Designing a nanobody against an inhibitor of the KinA sporulation pathway

The target is the Anoxybacillus protein annotated as Inhibitor of KinA sporulation pathway (Predicted exonuclease), possibly a single domain of it: MVQLTNAQFEMVQQYAALLDTIEEGFEYIEESFMNYERTQGDEILADIFEAFSRINQTNVQLSHLFAEEQEIVKHLQLFAGVLEEAFKLDGKLDDANFKQQVIQQQLSPAFQAWKLSIQQALKKYMEQ

The starting nanobody, numbered sequentially along its chain like the target, is: EVQLVESGGGLVQAGGSLRLSCVASGISIEFLVMAWYRQPPGNERDWVATIALGLRLYADSVKGRFTVSRDNAKNTLYLQMNSLEPEDTATYYCWDKTNKIWGQGTLVTVSS

Predicted structure:
Amino acid sequence: MVQLTNAQFEMVQQYAALLDTIEEGFEYIEESFMNYERTQGDEILADIFEAFSRINQTNVQLSHLFAEEQEIVKHLQLFAGVLEEAFKLDGKLDDANFKQQVIQQQLSPAFQAWKLSIQQALKKYMEQ
Amino acid sequence: EVQLVESGGGLVQAGGSLRLSCVASGISIEFLVMAWYRQPPGNERDWVATIALGLRLYADSVKGRFTVSRDNAKNTLYLQMNSLEPEDTATYYCWDKTNKIWGQGTLVTVSS
């Protein structure tokens, strides 16, 4: 079991809280497809993609920190699957029906599944 | 230890603007998930806005009028409040969602 410094414990807590907030962002976006008064969906999606870049950077740091924790490293690497779903939207954000279909059917579910798996793998380090 | 200190509250006429600040000490805010809540007199705390990196989420009641932001160099979270209405009257709290730490609150009163 890796012994975390206070700073490393904070990094894990920050990472988990960020993932929860991104999920809340996807919930807003999905509700915006049914509620035209929620007009921030496109801005939130762009912010989520920027946060994905930061998750990727943090995953590298966590992979070094948890290098001896094979299950954690495995789940950190699986974020690539979420990025593959996000890339389907590259250059296609003006196609409203395609955007809605990808977000609802592929991207949001993939993120949620990955988030649950990595948070479960990190659970013992978040309860400290 | 981590502390959050809000400031910038006060009395303002309806239609006016205020900017609230929340200065953090004991931790860098850059990667924290932080939020603003408000508690109107005699009511429960209501969520106002959340910021995580550049991701910003707002309650429907404040959308388009309030902006959450932060300045990492000053370790400060901001809430810019425009077009204030009497129903915005409340004590506003800074919340560190990551570490589950509240600030002390700052009172905003919007008069008609």

Every structure and effect on binding described here is a model's prediction, presumably a reasonable guess, and none has been measured.

Step 1. The binder's L57, in CDR2, lies against the target's E24, G25 and I44. What does the replacement L57R do?

Result: Predicted binding is much weaker, and the model cannot place the nanobody with confidence. Although arginine could pair with E24, a long, charged side chain probably suits the nonpolar surface of G25 and I44 poorly. The starting design remains the incumbent.

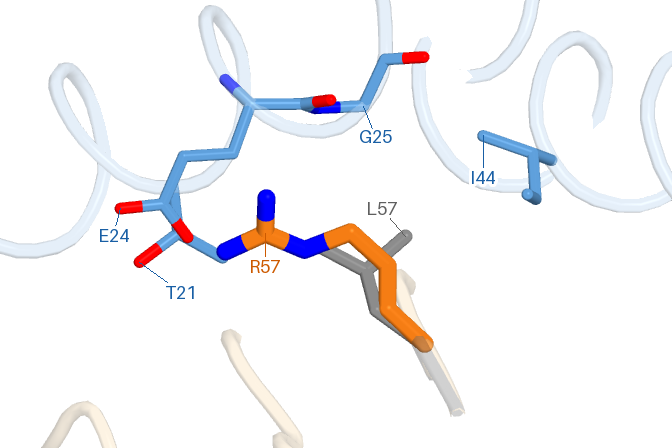
L57R overlaid on the earlier design's pose near T21, E24, G25 and I44, with the old side chain gray, the new one orange and target residues blue. Each close-up shows one of several predicted models, with close polar atoms joined by dashes; the text counts only contacts that most of the models share.

Step 2. G54 in CDR2 only grazes the target's D47. How does G54V fare?

Result: Predicted binding is essentially unchanged, so G54 stays. The valine rests against D47 and E50, and the binder's F31 reaches the target's R54. There seems to be room for a side chain here, but a nonpolar one offers little to two carboxylates.

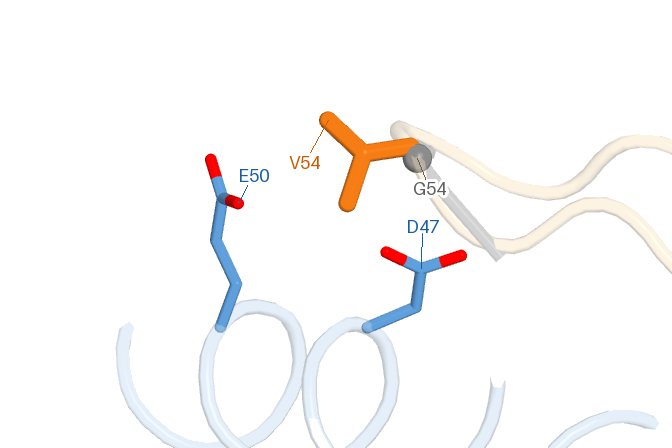
G54V beside the target's D47 and E50.

Step 3. N99 in CDR3 forms a hydrogen bond with the target's E10. What follows from N99H?

Result: Predicted binding is improved, and this variant becomes the incumbent. Histidine keeps the bond to E10. Elsewhere, the binder's F31 and D60 gain packing against the target's R54 and R38 respectively, while its L32 leaves Q14. The ring may present its hydrogen bond donor more favorably, though the contacts do not settle the cause.

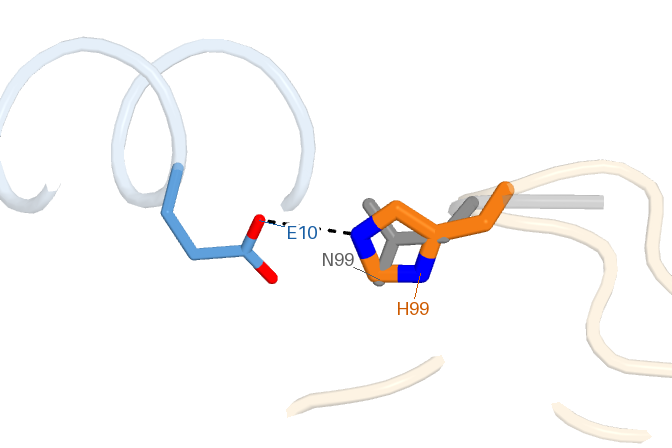
N99H with the target's E10.

Step 4. In CDR2, L57 covers the target's E24, G25 and I44, while Y58 brushes Y28 and Q40. What happens with L57G and Y58Q together?

Result: Predicted binding falls sharply, with no reliable pose, and both replacements are dropped. Glycine removes the leucine's packing surface and may loosen the loop. That would agree with step 1, but Y58Q could share the blame.

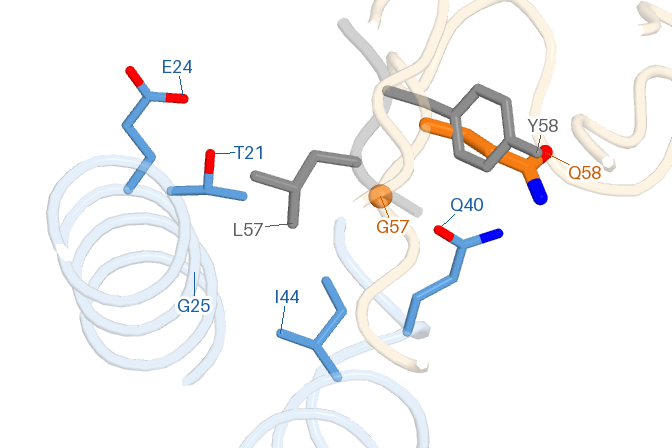
L57G and Y58Q near the target's T21, E24, G25, Q40 and I44.

Step 5. Also in CDR2, L55 nestles among the target's T21, I22, I44 and D47, and R56 has only glancing contact with I44 and D47. What is the effect of L55V with R56G?

Result: The pair leaves predicted binding far weaker and the pose uncertain, so the incumbent stands. Valine may be too short to fill the leucine's place, and glycine may make the loop too flexible. This step cannot separate the two.

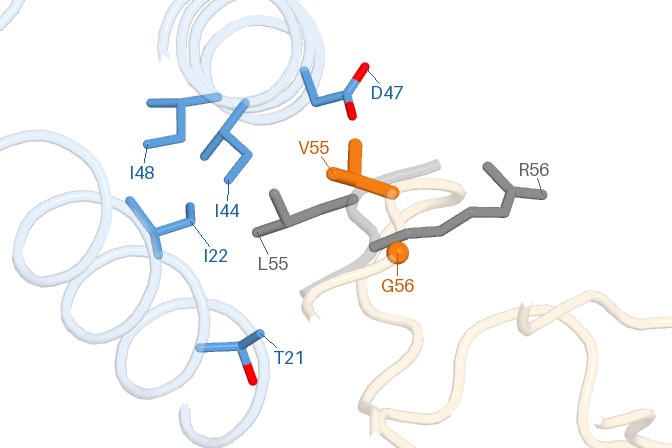
L55V and R56G overlaid on the earlier design's pose, with the target's T21, I22, I44, D47 and I48.

Step 6. V33 in CDR1 touches the target's A17, and K97 in CDR3 forms a salt bridge with E24. How do V33S and K97R perform together?

Result: Predicted binding is stronger, and both replacements enter the incumbent. S33 still touches A17 and adds hydrogen bonds to T21 and to the backbone of A17 and L18. R97 keeps the E24 salt bridge, lies along A17 and D20, and also bonds to T21.

The binder's I27, L32 and L53 gain packing on E10, Q14 and A51 respectively, while D60 loses some on R38. A small hydroxyl and a broad guanidinium group plausibly satisfy this helix's polar groups well, though neither can be credited alone.

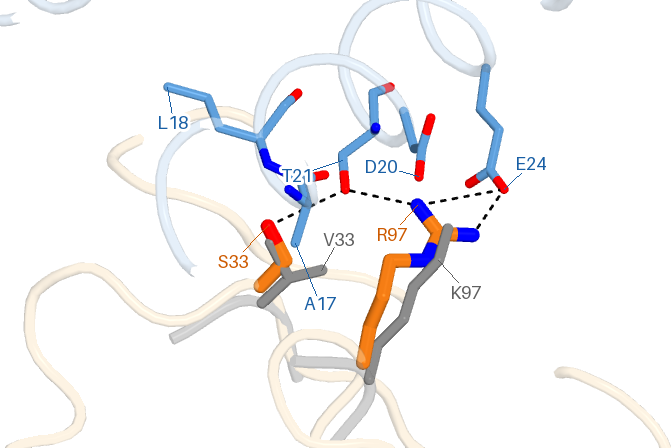
K97R and V33S with the target's A17, L18, D20, T21 and E24.

Step 7. L32 in CDR1 leans on the target's Q14, and A52 in CDR2 on T21. What comes of L32N plus A52G?

Result: Predicted binding is reduced, and neither is kept. N32 forms a hydrogen bond with Q14, but G52 hardly reaches L18 and T21, and the binder's I27 loses E10. The new bond apparently fails to repay the lost packing, although either replacement could be responsible.

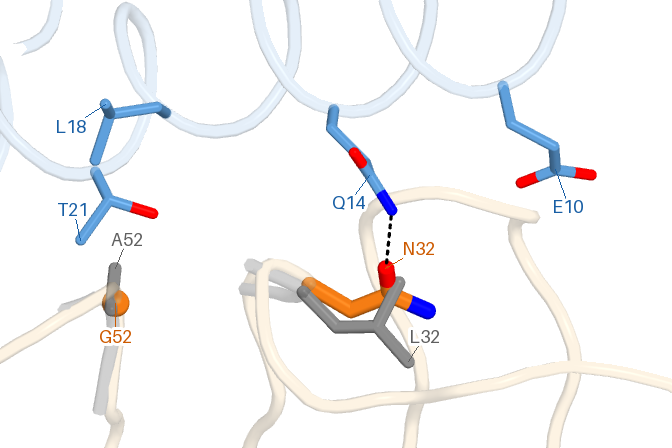
L32N and A52G near the target's E10, Q14, L18 and T21.

Step 8. The binder's L57 still sits on the target's E24, G25 and I44. What does L57N do?

Result: Predicted binding is greatly reduced, no dependable pose emerges, and leucine stays. Asparagine is close to leucine in size but polar. Together with the arginine and glycine variants, this suggests that the site needs nonpolar bulk.

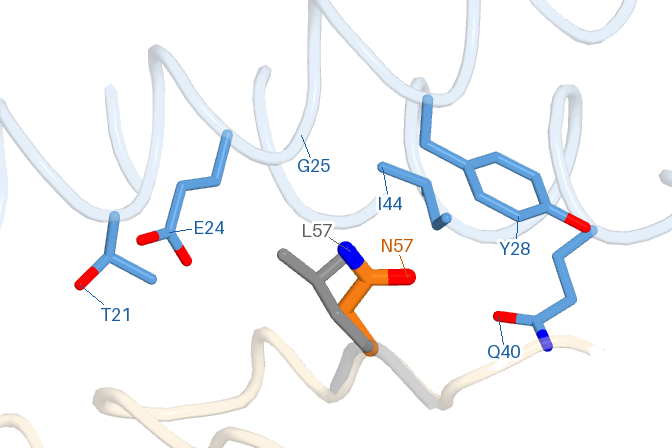
L57N among the target's T21, E24, G25, Y28, Q40 and I44.

Step 9. I27 in CDR1 contacts the target's E10, and L55 contacts T21, I22, I44 and D47. How does the combination of I27N and L55P fare?

Result: The model loses confidence in the pose and predicts much weaker binding, so the incumbent holds. Proline shortens the side chain and restricts the backbone, which could dislodge CDR2. The share due to I27N is unknown.

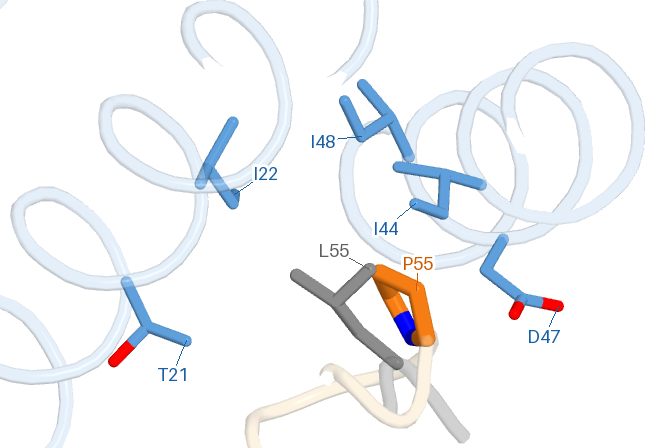
L55P overlaid on the earlier design's pose, with the target's T21, I22, I44, D47 and I48.

Step 10. The binder's Y58 skims the target's Y28 and Q40. What changes with Y58W?

Result: Predicted binding is about the same, and the replacement is not adopted. Tryptophan packs against Q40 and forms a hydrogen bond with it, but the binder's framework residue K63 loses its own packing there. One contact may simply be traded for another.

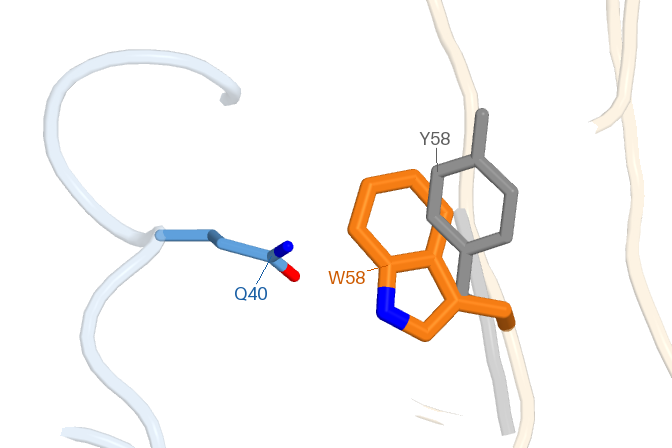
Y58W with the target's Q40.

Step 11. Y58F removes the hydroxyl from the same tyrosine, which lightly touches the target's Y28 and Q40. What is its effect?

Result: Predicted binding is effectively unchanged, so tyrosine remains. Phenylalanine makes no lasting contact with the target. With three aromatic residues performing alike, this position probably contributes little directly.

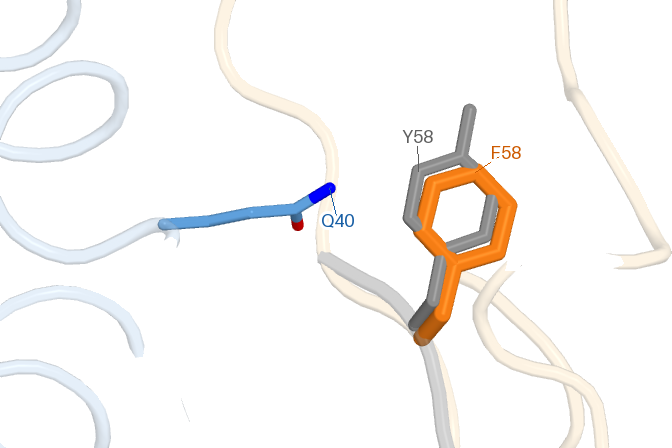
Y58F near the target's Q40.

Step 12. The binder's L55 sits between the target's T21, I22, I44 and D47. What happens with L55M?

Result: Predicted binding is far weaker, and the incumbent is retained. Methionine keeps T21, I22 and D47 but exchanges I44 for I48, while the binder's D60 regains packing on R38. So modest a shift does not fully explain the drop. Since valine and proline also appear in much weaker predictions, leucine's particular length and branching probably matter.

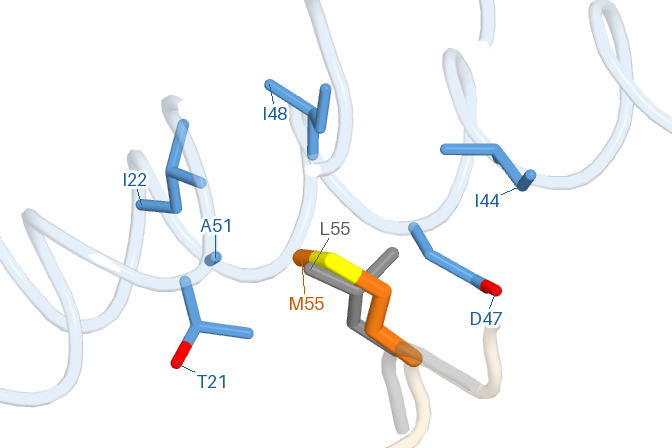
L55M among the target's T21, I22, I44, D47, I48 and A51.

Step 13. F31 in CDR1 rests on the target's R54, while R97 touches A17 and D20, bonds to T21 and pairs with E24. What do F31D and R97K do together?

Result: Predicted binding is weaker, so both are discarded. D31 forms a salt bridge with R54, but K97 retains only the bridge to E24. The binder's S33 also loses its hydrogen bonds to T21 and the A17 backbone. Arginine may help hold that network together, although losing the phenylalanine ring could also be costly.

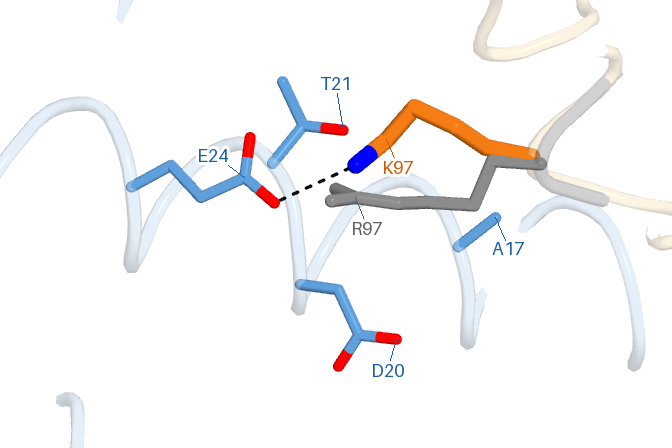
R97K with the target's A17, D20, T21 and E24.

Step 14. T98 in CDR3 lies against the target's Q13 and Q14. How does T98N turn out?

Result: Predicted binding is sharply reduced, and threonine stays. Asparagine touches only Q14, and the binder's L32 loses its contact with that residue. Threonine's compact, branched shape may fit the helix and steady the loop, though these contact losses only partly account for so large a decline.

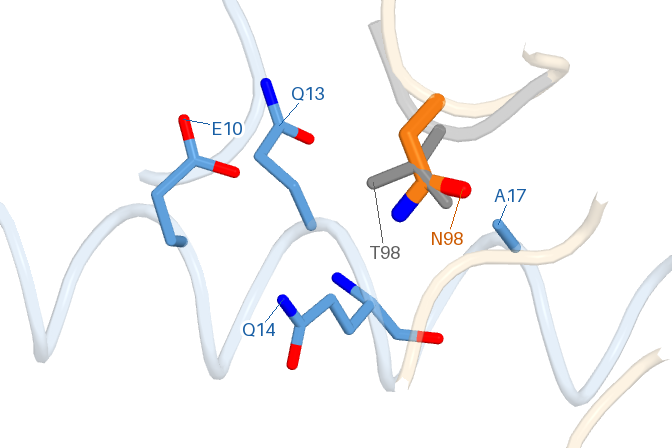
T98N near the target's E10, Q13, Q14 and A17.

Step 15. The binder's G54 makes only a faint contact with the target's D47. What follows from G54K?

Result: Predicted binding is improved, and the incumbent takes on the lysine. It lies along the target's E50 and forms a salt bridge with it, while the neighboring L55 adds a contact with I48. Valine also reached E50 without a predicted gain, so the positive charge is the likely advantage.

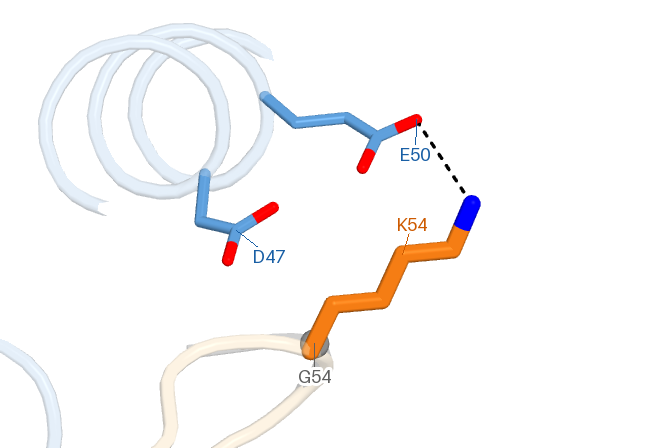
G54K beside the target's D47 and E50.

Step 16. R56 in CDR2 just brushes the target's I44. What does R56I do?

Result: Predicted binding stays about level, and arginine is kept. Isoleucine touches I44 just as lightly, and the binder's L57 picks up Y28. This side chain probably lies mostly outside the interface.

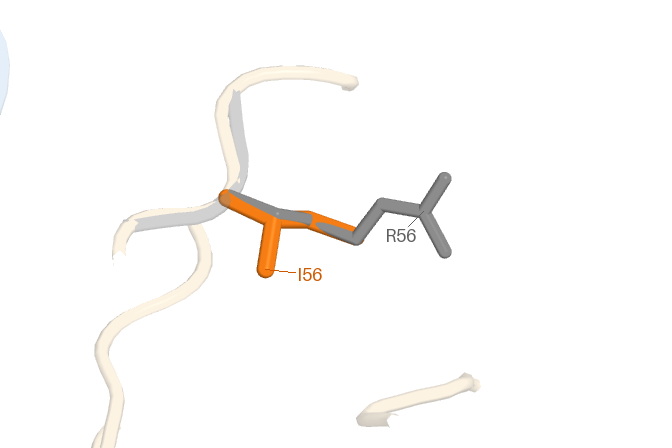
R56I, with no target residue close enough to be drawn.

The best design is the incumbent from step 15, carrying V33S, G54K, K97R and N99H. It has a confidently modelled interface and much stronger predicted binding than the starting nanobody.

Its sequence is: EVQLVESGGGLVQAGGSLRLSCVASGISIEFLSMAWYRQPPGNERDWVATIALKLRLYADSVKGRFTVSRDNAKNTLYLQMNSLEPEDTATYYCWDRTHKIWGQGTLVTVSS

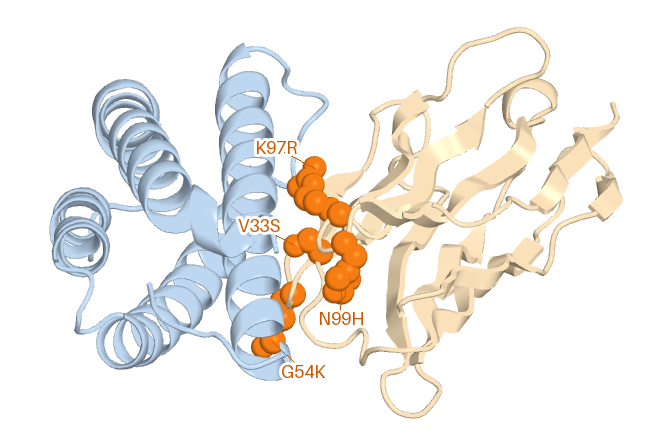
The final complex, with the target pale blue, the binder pale orange and the side chains that differ from the start shown as orange spheres.

For this target, the predictions favor a nonpolar CDR2 core. The binder's L55 fits among the target's T21, I22, I44, D47 and I48, and L57 covers E24, G25 and I44. Beside them, A52 touches T21, and L53 meets L18, A51 and R54.

Around that core, the predictions favor positive charges and hydrogen bond donors: K54 for the target's E50, H99 for E10, and R97 with the small, polar S33 for the stretch from A17 to E24. The compact T98 suits Q13 and Q14. The binder's I27 and F31 add packing on E10 and R54, while its framework D60 and K63 hold the target's loop at R38, E37 and Q40, though none of these four is tested alone.

The predictions argue against polar or charged residues at binder position 57, reshaping L55 even to methionine, and asparagine at 98. They also disfavor the paired replacements that gain one polar contact while giving up packing. Positions 56 and 58 tolerate the single replacements tried, but show no predicted gain from them.